Client: Which surface of the target does this nanobody cover?

Consultant: A mostly helical patch near the N-terminus of an archaeal protein, probably the transcription termination protein NusA. Exposed hydrophobic side chains lie there among charged ones. Every structure here, and every gain, loss or tie, is a computational estimate rather than a measurement.

Client: The target sequence is: MAKIKFDFDHMKFMALFEKITRTSVKDCIIDENQITFIIKWDNIGKAVGKNGSNVKLLERKLGKKIRIIKFDDDCAQFTQNLIYPLRNVMVEKEDNDIIITGPDTKTKALLIGRNSQNLRKLESILKRYFEIGDVKVQ

The starting nanobody is: QVQLVESGGGLVQAGGSLRLSCAASGSTFSIGAMGWYRQAPGKERELVAAILILSGTTYYADSVKGRFTISRDNAKNTVYLQMNSLKPEDTAVYYCAALGLRPLKYYWGQGTQVTVSS

Co-folded model of the target and the binder:
């Protein structure tokens, strides 16, 4: 699938994250208005800091909203982590596809996003770590 | 505030190995990452490998994965690039790079030539 192009912006964000949070970052995903950091071994509370202090400092220094997600070797669980805080959503792997079953139309619309933007982004993130086909919302 | 000196380049036959070294000096306490870039004639400078100083996490370009290994000494002031199974297309000037976090600034070495003959 798509290969991650690691460049100096990724190095900058990941190095600052590790210095500020004292946690080990696995990867980061840079969007127009947000940076998502993926951690593996440390709990999210350590990375976020007391009263969100680390997130606030990162947002100030990087000029972008910060999201922190814990990696999981189980693809369904990692998908659940990525779609947090959406609730009452079932995630299953069926063959190579990831099937997300929402509780209602509003939640499913948020998962898919405008022009399927959120769904395509979720797919691309999952494919960095897992061999999967399509992500489907039902 | 940070100076980088590369060494270890040279001429080698295809299939051979070289080990590059990059020594950092000056205000090195704030370095958060170090890495290697290369530039072949007529081409853009490209990332080869990088290492995050705190965690030791490493990253490689696809073209060198499995053949090159980046490492650092325990003092974290020197990084190495072990280049195995060299190919003529690895011929380039190799530049050491460091990312200082205070201030947030990239530092570059002068480069060392690596030439792989066929």
């Amino acid at each position: 699938m798509a290969k991650i192009k690691f460049d100096f912006d990724h190095m900058k964000f990941m190095a600052l994250f590790e210095k500020i949070t004292r946690t080990s970052v696995k990867d980061c995903i840079i969007d127009e208005n947000q940076i998502t950091f993926i951690i593996k071994w440390d709990n999210i509370g350590k990375a976020v800091g007391k009263n969100g202090s680390n997130v606030k400092l990162l947002e100030r220094k990087l000029g972008k909203k910060i999201r922190i997600i814990k990696f999981d070797d189980d693809c369904a669980q990692f998908t659940q982590n990525l779609i947090y805080p959406l609730r009452n959503v079932m995630v299953e792997k069926e063959d190579n596809d990831i099937i997300i079953t929402g509780p209602d139309t509003k939640t499913k619309a948020l998962l898919i996003g405008r022009n399927s933007q959120n769904l395509r982004k979720l797919e691309s993130i999952l494919k960095r770590y897992f061999e999967i086909g399509d992500v489907k919302v039902q | 505030q940070v100076q980088l000196v590369e060494s270890g380049g040279g001429l080698v036959q295809a299939g051979g190995s070289l080990r590059l070294s990059c020594a950092a000096s000056g205000s090195t306490f704030s370095i958060g990452a170090m890495g290697w870039y290369r530039q072949a004639p007529g081409k853009e400078r490209e990332l080869v490998a990088a290492i995050l100083i705190l965690s030791g996490t490493t990253y490689y370009a696809d073209s060198v994965k499995g053949r090159f290994t980046i490492s650092r000494d325990n003092a974290k002031n020197t990084v190495y690039l072990q280049m195995n199974s060299l190919k003529p297309e690895d011929t380039a000037v190799y530049y050491c790079a460091a990312l200082g976090l205070r201030p947030l600034k990239y530092y570059w070495g002068q480069g060392t030539q690596v030439t792989v003959s066929s």

Numbering is sequential along each chain, with no antibody scheme. What does Y106M do in the binder's CDR3?

Consultant: Y106 lies against target F8. With methionine, the design ranks about the same. M106 still meets F8, and binder A50 picks up target F6, so the ring appears dispensable.

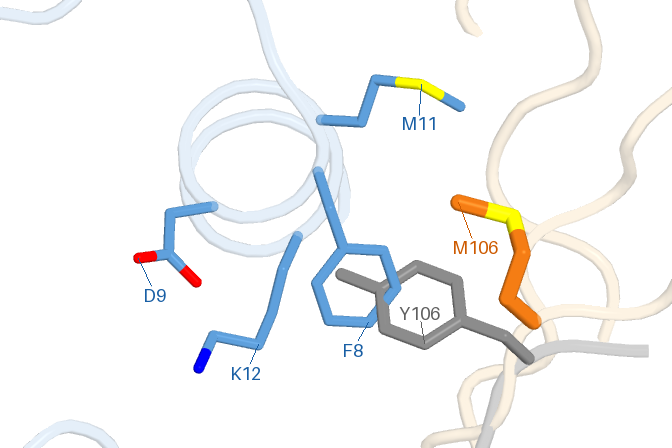
Y106M beside target F8, D9 and K12, with the old side chain gray, the new one orange and target residues blue. The close-ups each come from a single predicted structure, whose polar contacts are dashed; the text goes by what most predictions agree on, which may be fewer bonds.

Client: What about L52M in CDR2?

Consultant: L52 touches target M14 and A15. The ranking holds level. Methionine also reaches target M11 and E18, while binder L54 loses E18, so the changes may offset each other.

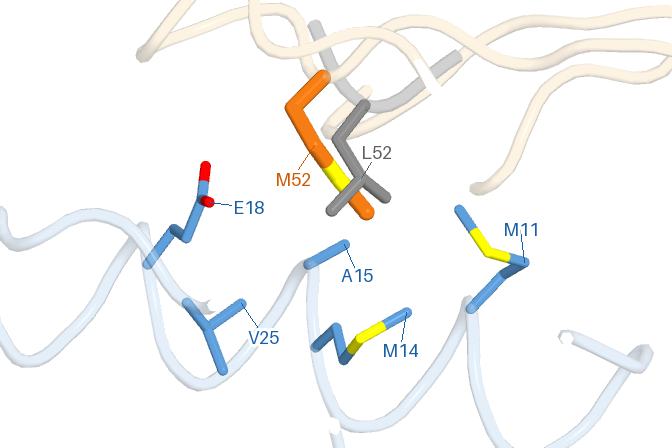
L52M among target M11, M14, A15 and E18.

Client: And L99R in CDR3?

Consultant: L99 rests against target K12. This variant ranks far worse, and no reliable binding arrangement is predicted. A long, positive side chain beside a lysine probably brings both crowding and repulsion.

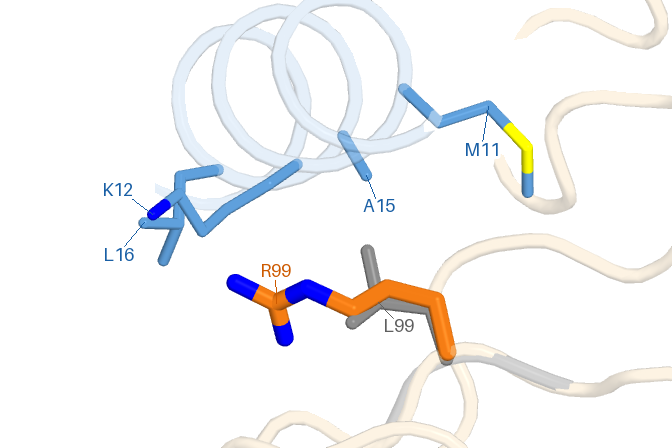
L99R laid onto the earlier design's pose, near target M11, K12, A15 and L16.

Client: What if that position takes L99N?

Consultant: The same leucine against K12 is replaced, and the design ranks higher. It becomes the template, the best design so far, on which later edits are made and judged. Asparagine keeps K12, and binder L54 gains target K19. A compact, neutral, polar group may suit the lysine's surroundings better than leucine or arginine.

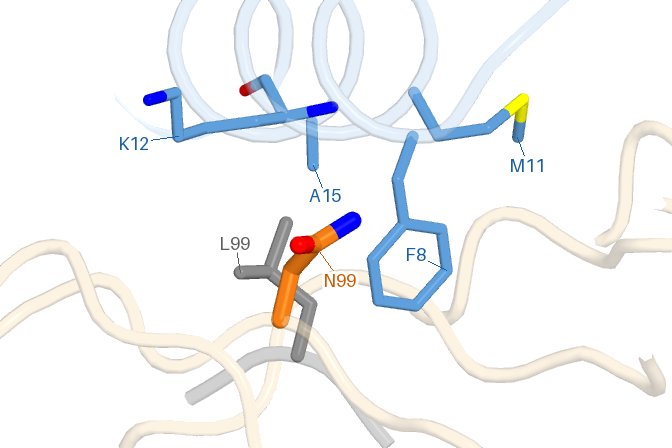
L99N near target F8, M11, K12 and A15.

Client: How does A97V fare in CDR3?

Consultant: In this template, A97 has no consistent contact with the target. The edit ranks neither higher nor lower. Valine meets target F8, as binder A33 and A50 now do, and binder Y106 touches target D9. Extra bulk seems to fit without helping.

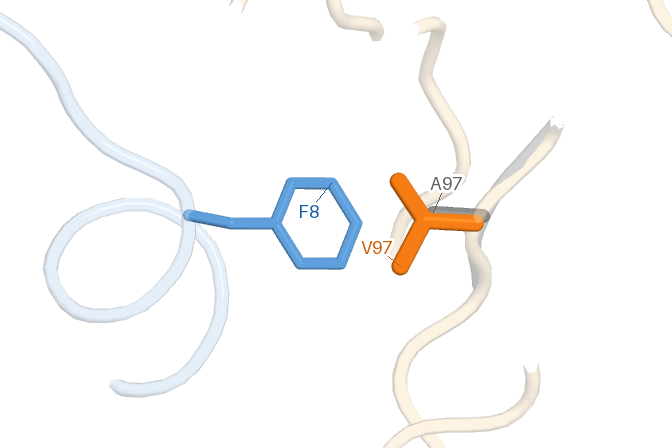
A97V next to target F8.

Client: What happens with L54Y in CDR2?

Consultant: L54 leans on target E18 and K19. The variant ranks alongside the template. Tyrosine keeps E18, trades K19 for R22 and T23, and hydrogen-bonds to the R22 backbone. Binder S55 adds contacts with target E18 and S24. This edge apparently accommodates a larger neutral residue.

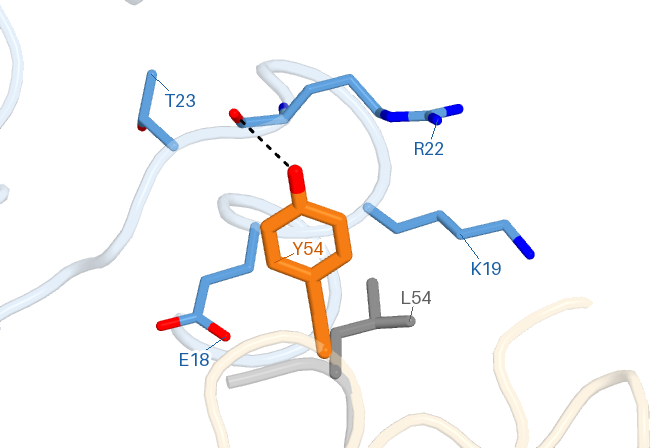
L54Y near target E18, K19, R22 and T23.

Client: And L52V?

Consultant: L52 now spans target M11, M14, A15 and E18. With valine, the design ranks much lower. Only M14 and A15 stay in contact. Binder L54 also loses target K19, and binder D62 loses its salt bridge to target K3. Since methionine is tolerated, valine is probably too short, or branches too near the backbone.

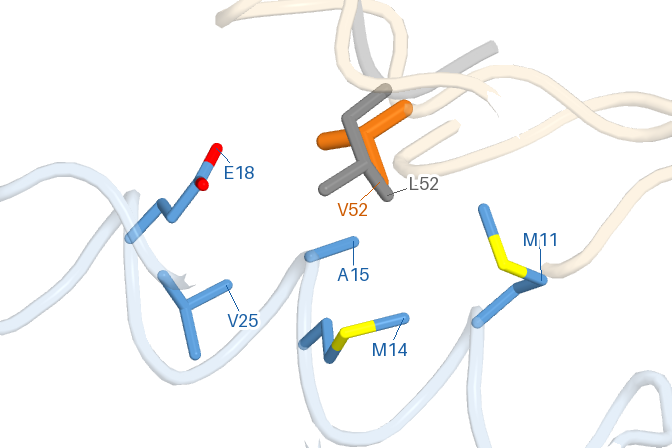
L52V among target M11, M14, A15 and E18.

Client: What does Y106E bring?

Consultant: Y106 currently touches target F8 and K12 and hydrogen-bonds to D9. Glutamate ranks better, so the template now carries L99N/Y106E. E106 retains only F8. Elsewhere, the binder's S55 backbone bonds to target E18, T57 bonds to target K40, and Y59 meets target K26, while D62 loses contact with target K3. Negative charge near K12 might supply what methionine lacks, but no salt bridge appears there, so the cause is uncertain.

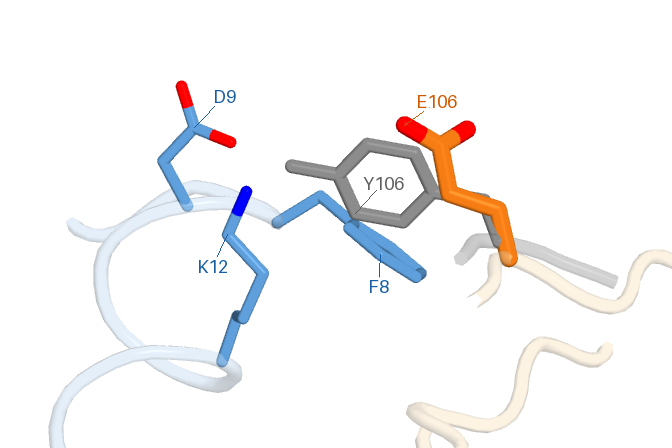
Y106E beside target F8, D9 and K12.

Client: How about L101M in CDR3?

Consultant: L101 nestles against target A15, L16 and K19. The edit ranks lower. Methionine touches the same residues, so the contacts don't explain it. Leucine's branched, less flexible shape may simply fit better.

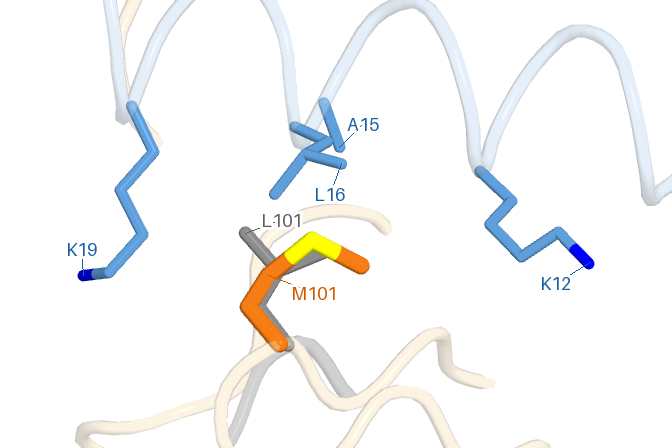
L101M against target A15, L16 and K19.

Client: And L101R?

Consultant: That replaces the same leucine on A15, L16 and K19, and ranks far lower. Arginine loses A15 and puts positive charge close to K19. The hydrogen bonds from the binder's S55 backbone to target E18 and from T57 to target K40 vanish too. Repulsion likely compounds the loss of leucine's fit.

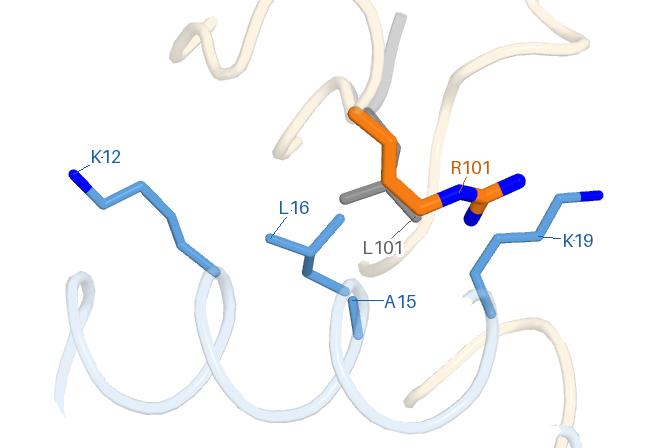
L101R near target A15, L16 and K19.

Client: What about L104K, also in CDR3?

Consultant: L104 covers target L16. The result ranks far worse than the template. Lysine leaves L16 and hydrogen-bonds to the target's K61 backbone, and those same S55 and T57 bonds disappear. The new polar link seems a poor exchange for hydrophobic contact.

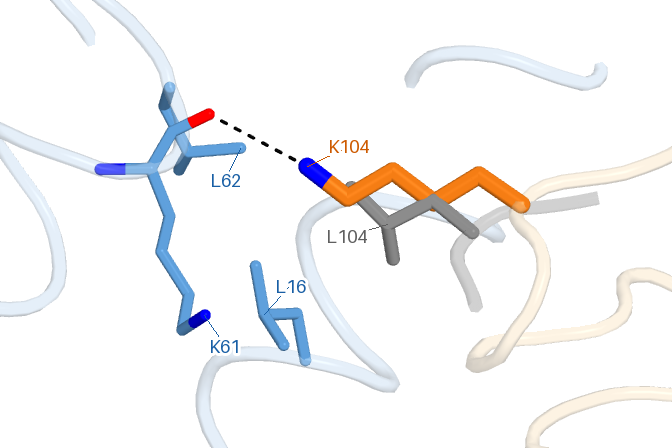
L104K near target L16, K61 and L62.

Client: Back in CDR2, what does L54K do?

Consultant: L54 sits against target E18 and K19. Lysine here ranks much worse. It touches E18 without forming a salt bridge and loses K19. The same S55 and T57 bonds go, as does binder Y59's bond to the target's V25 backbone. Because tyrosine also gives up K19 yet holds level, positive charge near target K19 and R22 is the likelier problem.

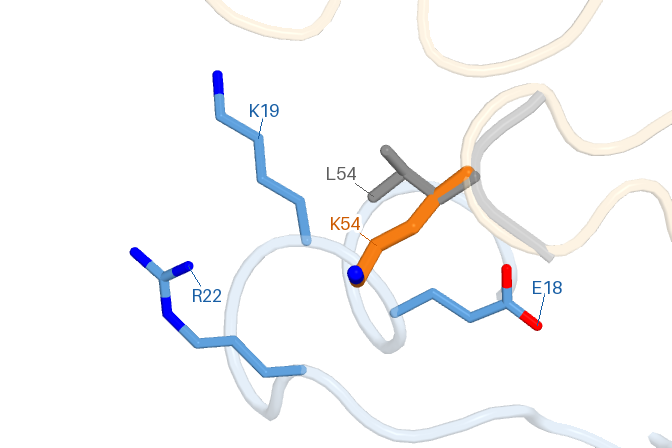
L54K near target E18, K19 and R22.

Client: And S55K, next door?

Consultant: S55 hydrogen-bonds to target E18 through both side chain and backbone. This round leaves the ranking essentially unchanged. Lysine keeps the backbone bond, lies along E18, R22 and T23, and bonds to the R22 backbone, while binder L54's backbone also bonds to E18. However, K55 nears the like-charged target K46, and the binder loses its A33 contact with target M11, L54 with K19 and T57 with K40. Gains and losses plausibly cancel.

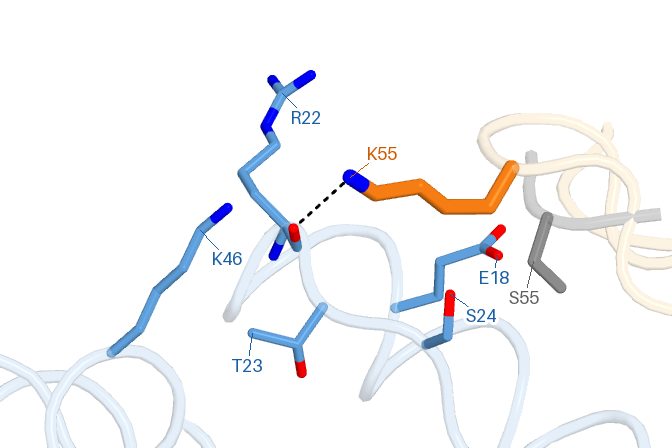
S55K near target E18, R22, T23 and K46.

Client: How does T57N do in that loop?

Consultant: T57 hydrogen-bonds to target K40. Asparagine ranks higher and joins the template. It bonds instead to target S24 and the V25 backbone, and binder L47 gains target M11. Its amide can both donate and accept hydrogen bonds, which may anchor CDR2 better than a link to a flexible lysine.

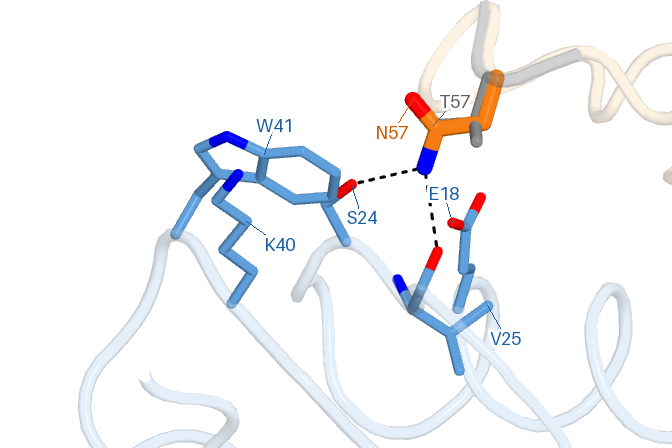
T57N near target S24, V25 and K40.

Client: And Y59F, further along CDR2?

Consultant: Y59 contacts target F6, M11, M14 and K26, and hydrogen-bonds to the V25 and K26 backbones. The variant ranks about even, so tyrosine stays. Phenylalanine keeps F6, M11 and M14 but loses K26 and the hydrogen bonds, and binder R102 comes close to the like-charged target K19. The ring seems to matter more than the hydroxyl.

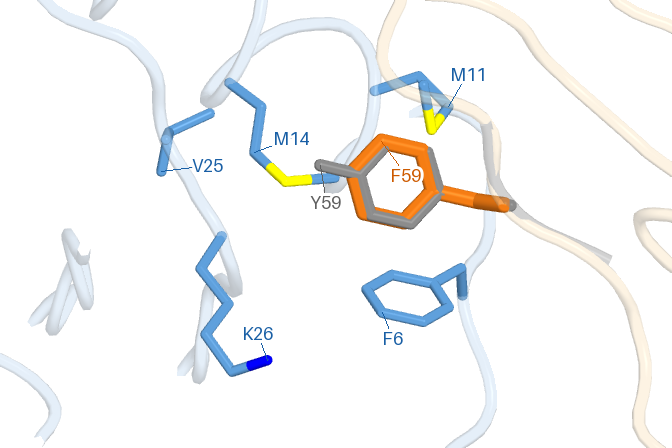
Y59F among target F6, M11, M14, V25 and K26.

Client: Which design comes out best overall?

Consultant: T57N/L99N/Y106E, which ranks far better than the start and has a confidently predicted interface. Its sequence is: QVQLVESGGGLVQAGGSLRLSCAASGSTFSIGAMGWYRQAPGKERELVAAILILSGNTYYADSVKGRFTISRDNAKNTVYLQMNSLKPEDTAVYYCAANGLRPLKEYWGQGTQVTVSS

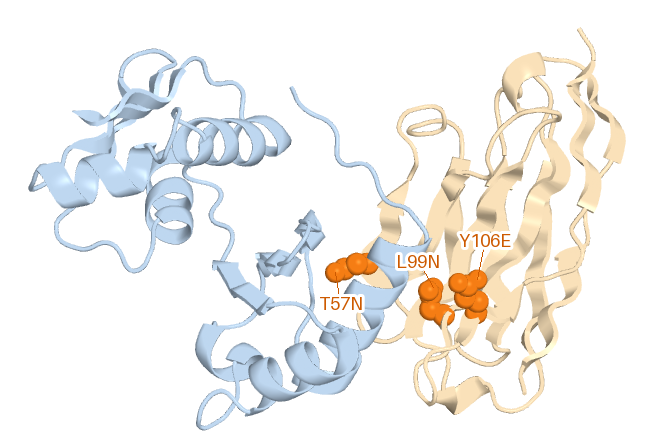
The whole final complex, with the target pale blue, the binder pale orange and side chains that differ from the start as orange spheres.

Client: So what does this target want from a binder?

Consultant: The predictions favor hydrophobic coverage with well-placed polar residues around it. Binder Y37, A97 and W108 surround target F8, while L47, A50 and an aromatic ring at 59 cover the F6, M11 and M14 patch. Position 52 does best with the reach of leucine or methionine, and 54 accepts leucine or tyrosine. Leucines are favored at 101 and 104, over target L16. Among polar choices, the predictions prefer asparagine at 57 for target S24 and V25, asparagine at 99 beside K12, and glutamate at 106.

They disfavor valine at 52, methionine at 101, and especially positive charge at 54, 99, 101 or 104, near the target's lysines, although 55 tolerates it. Extra contacts alone, as with A97V, need not improve predicted binding.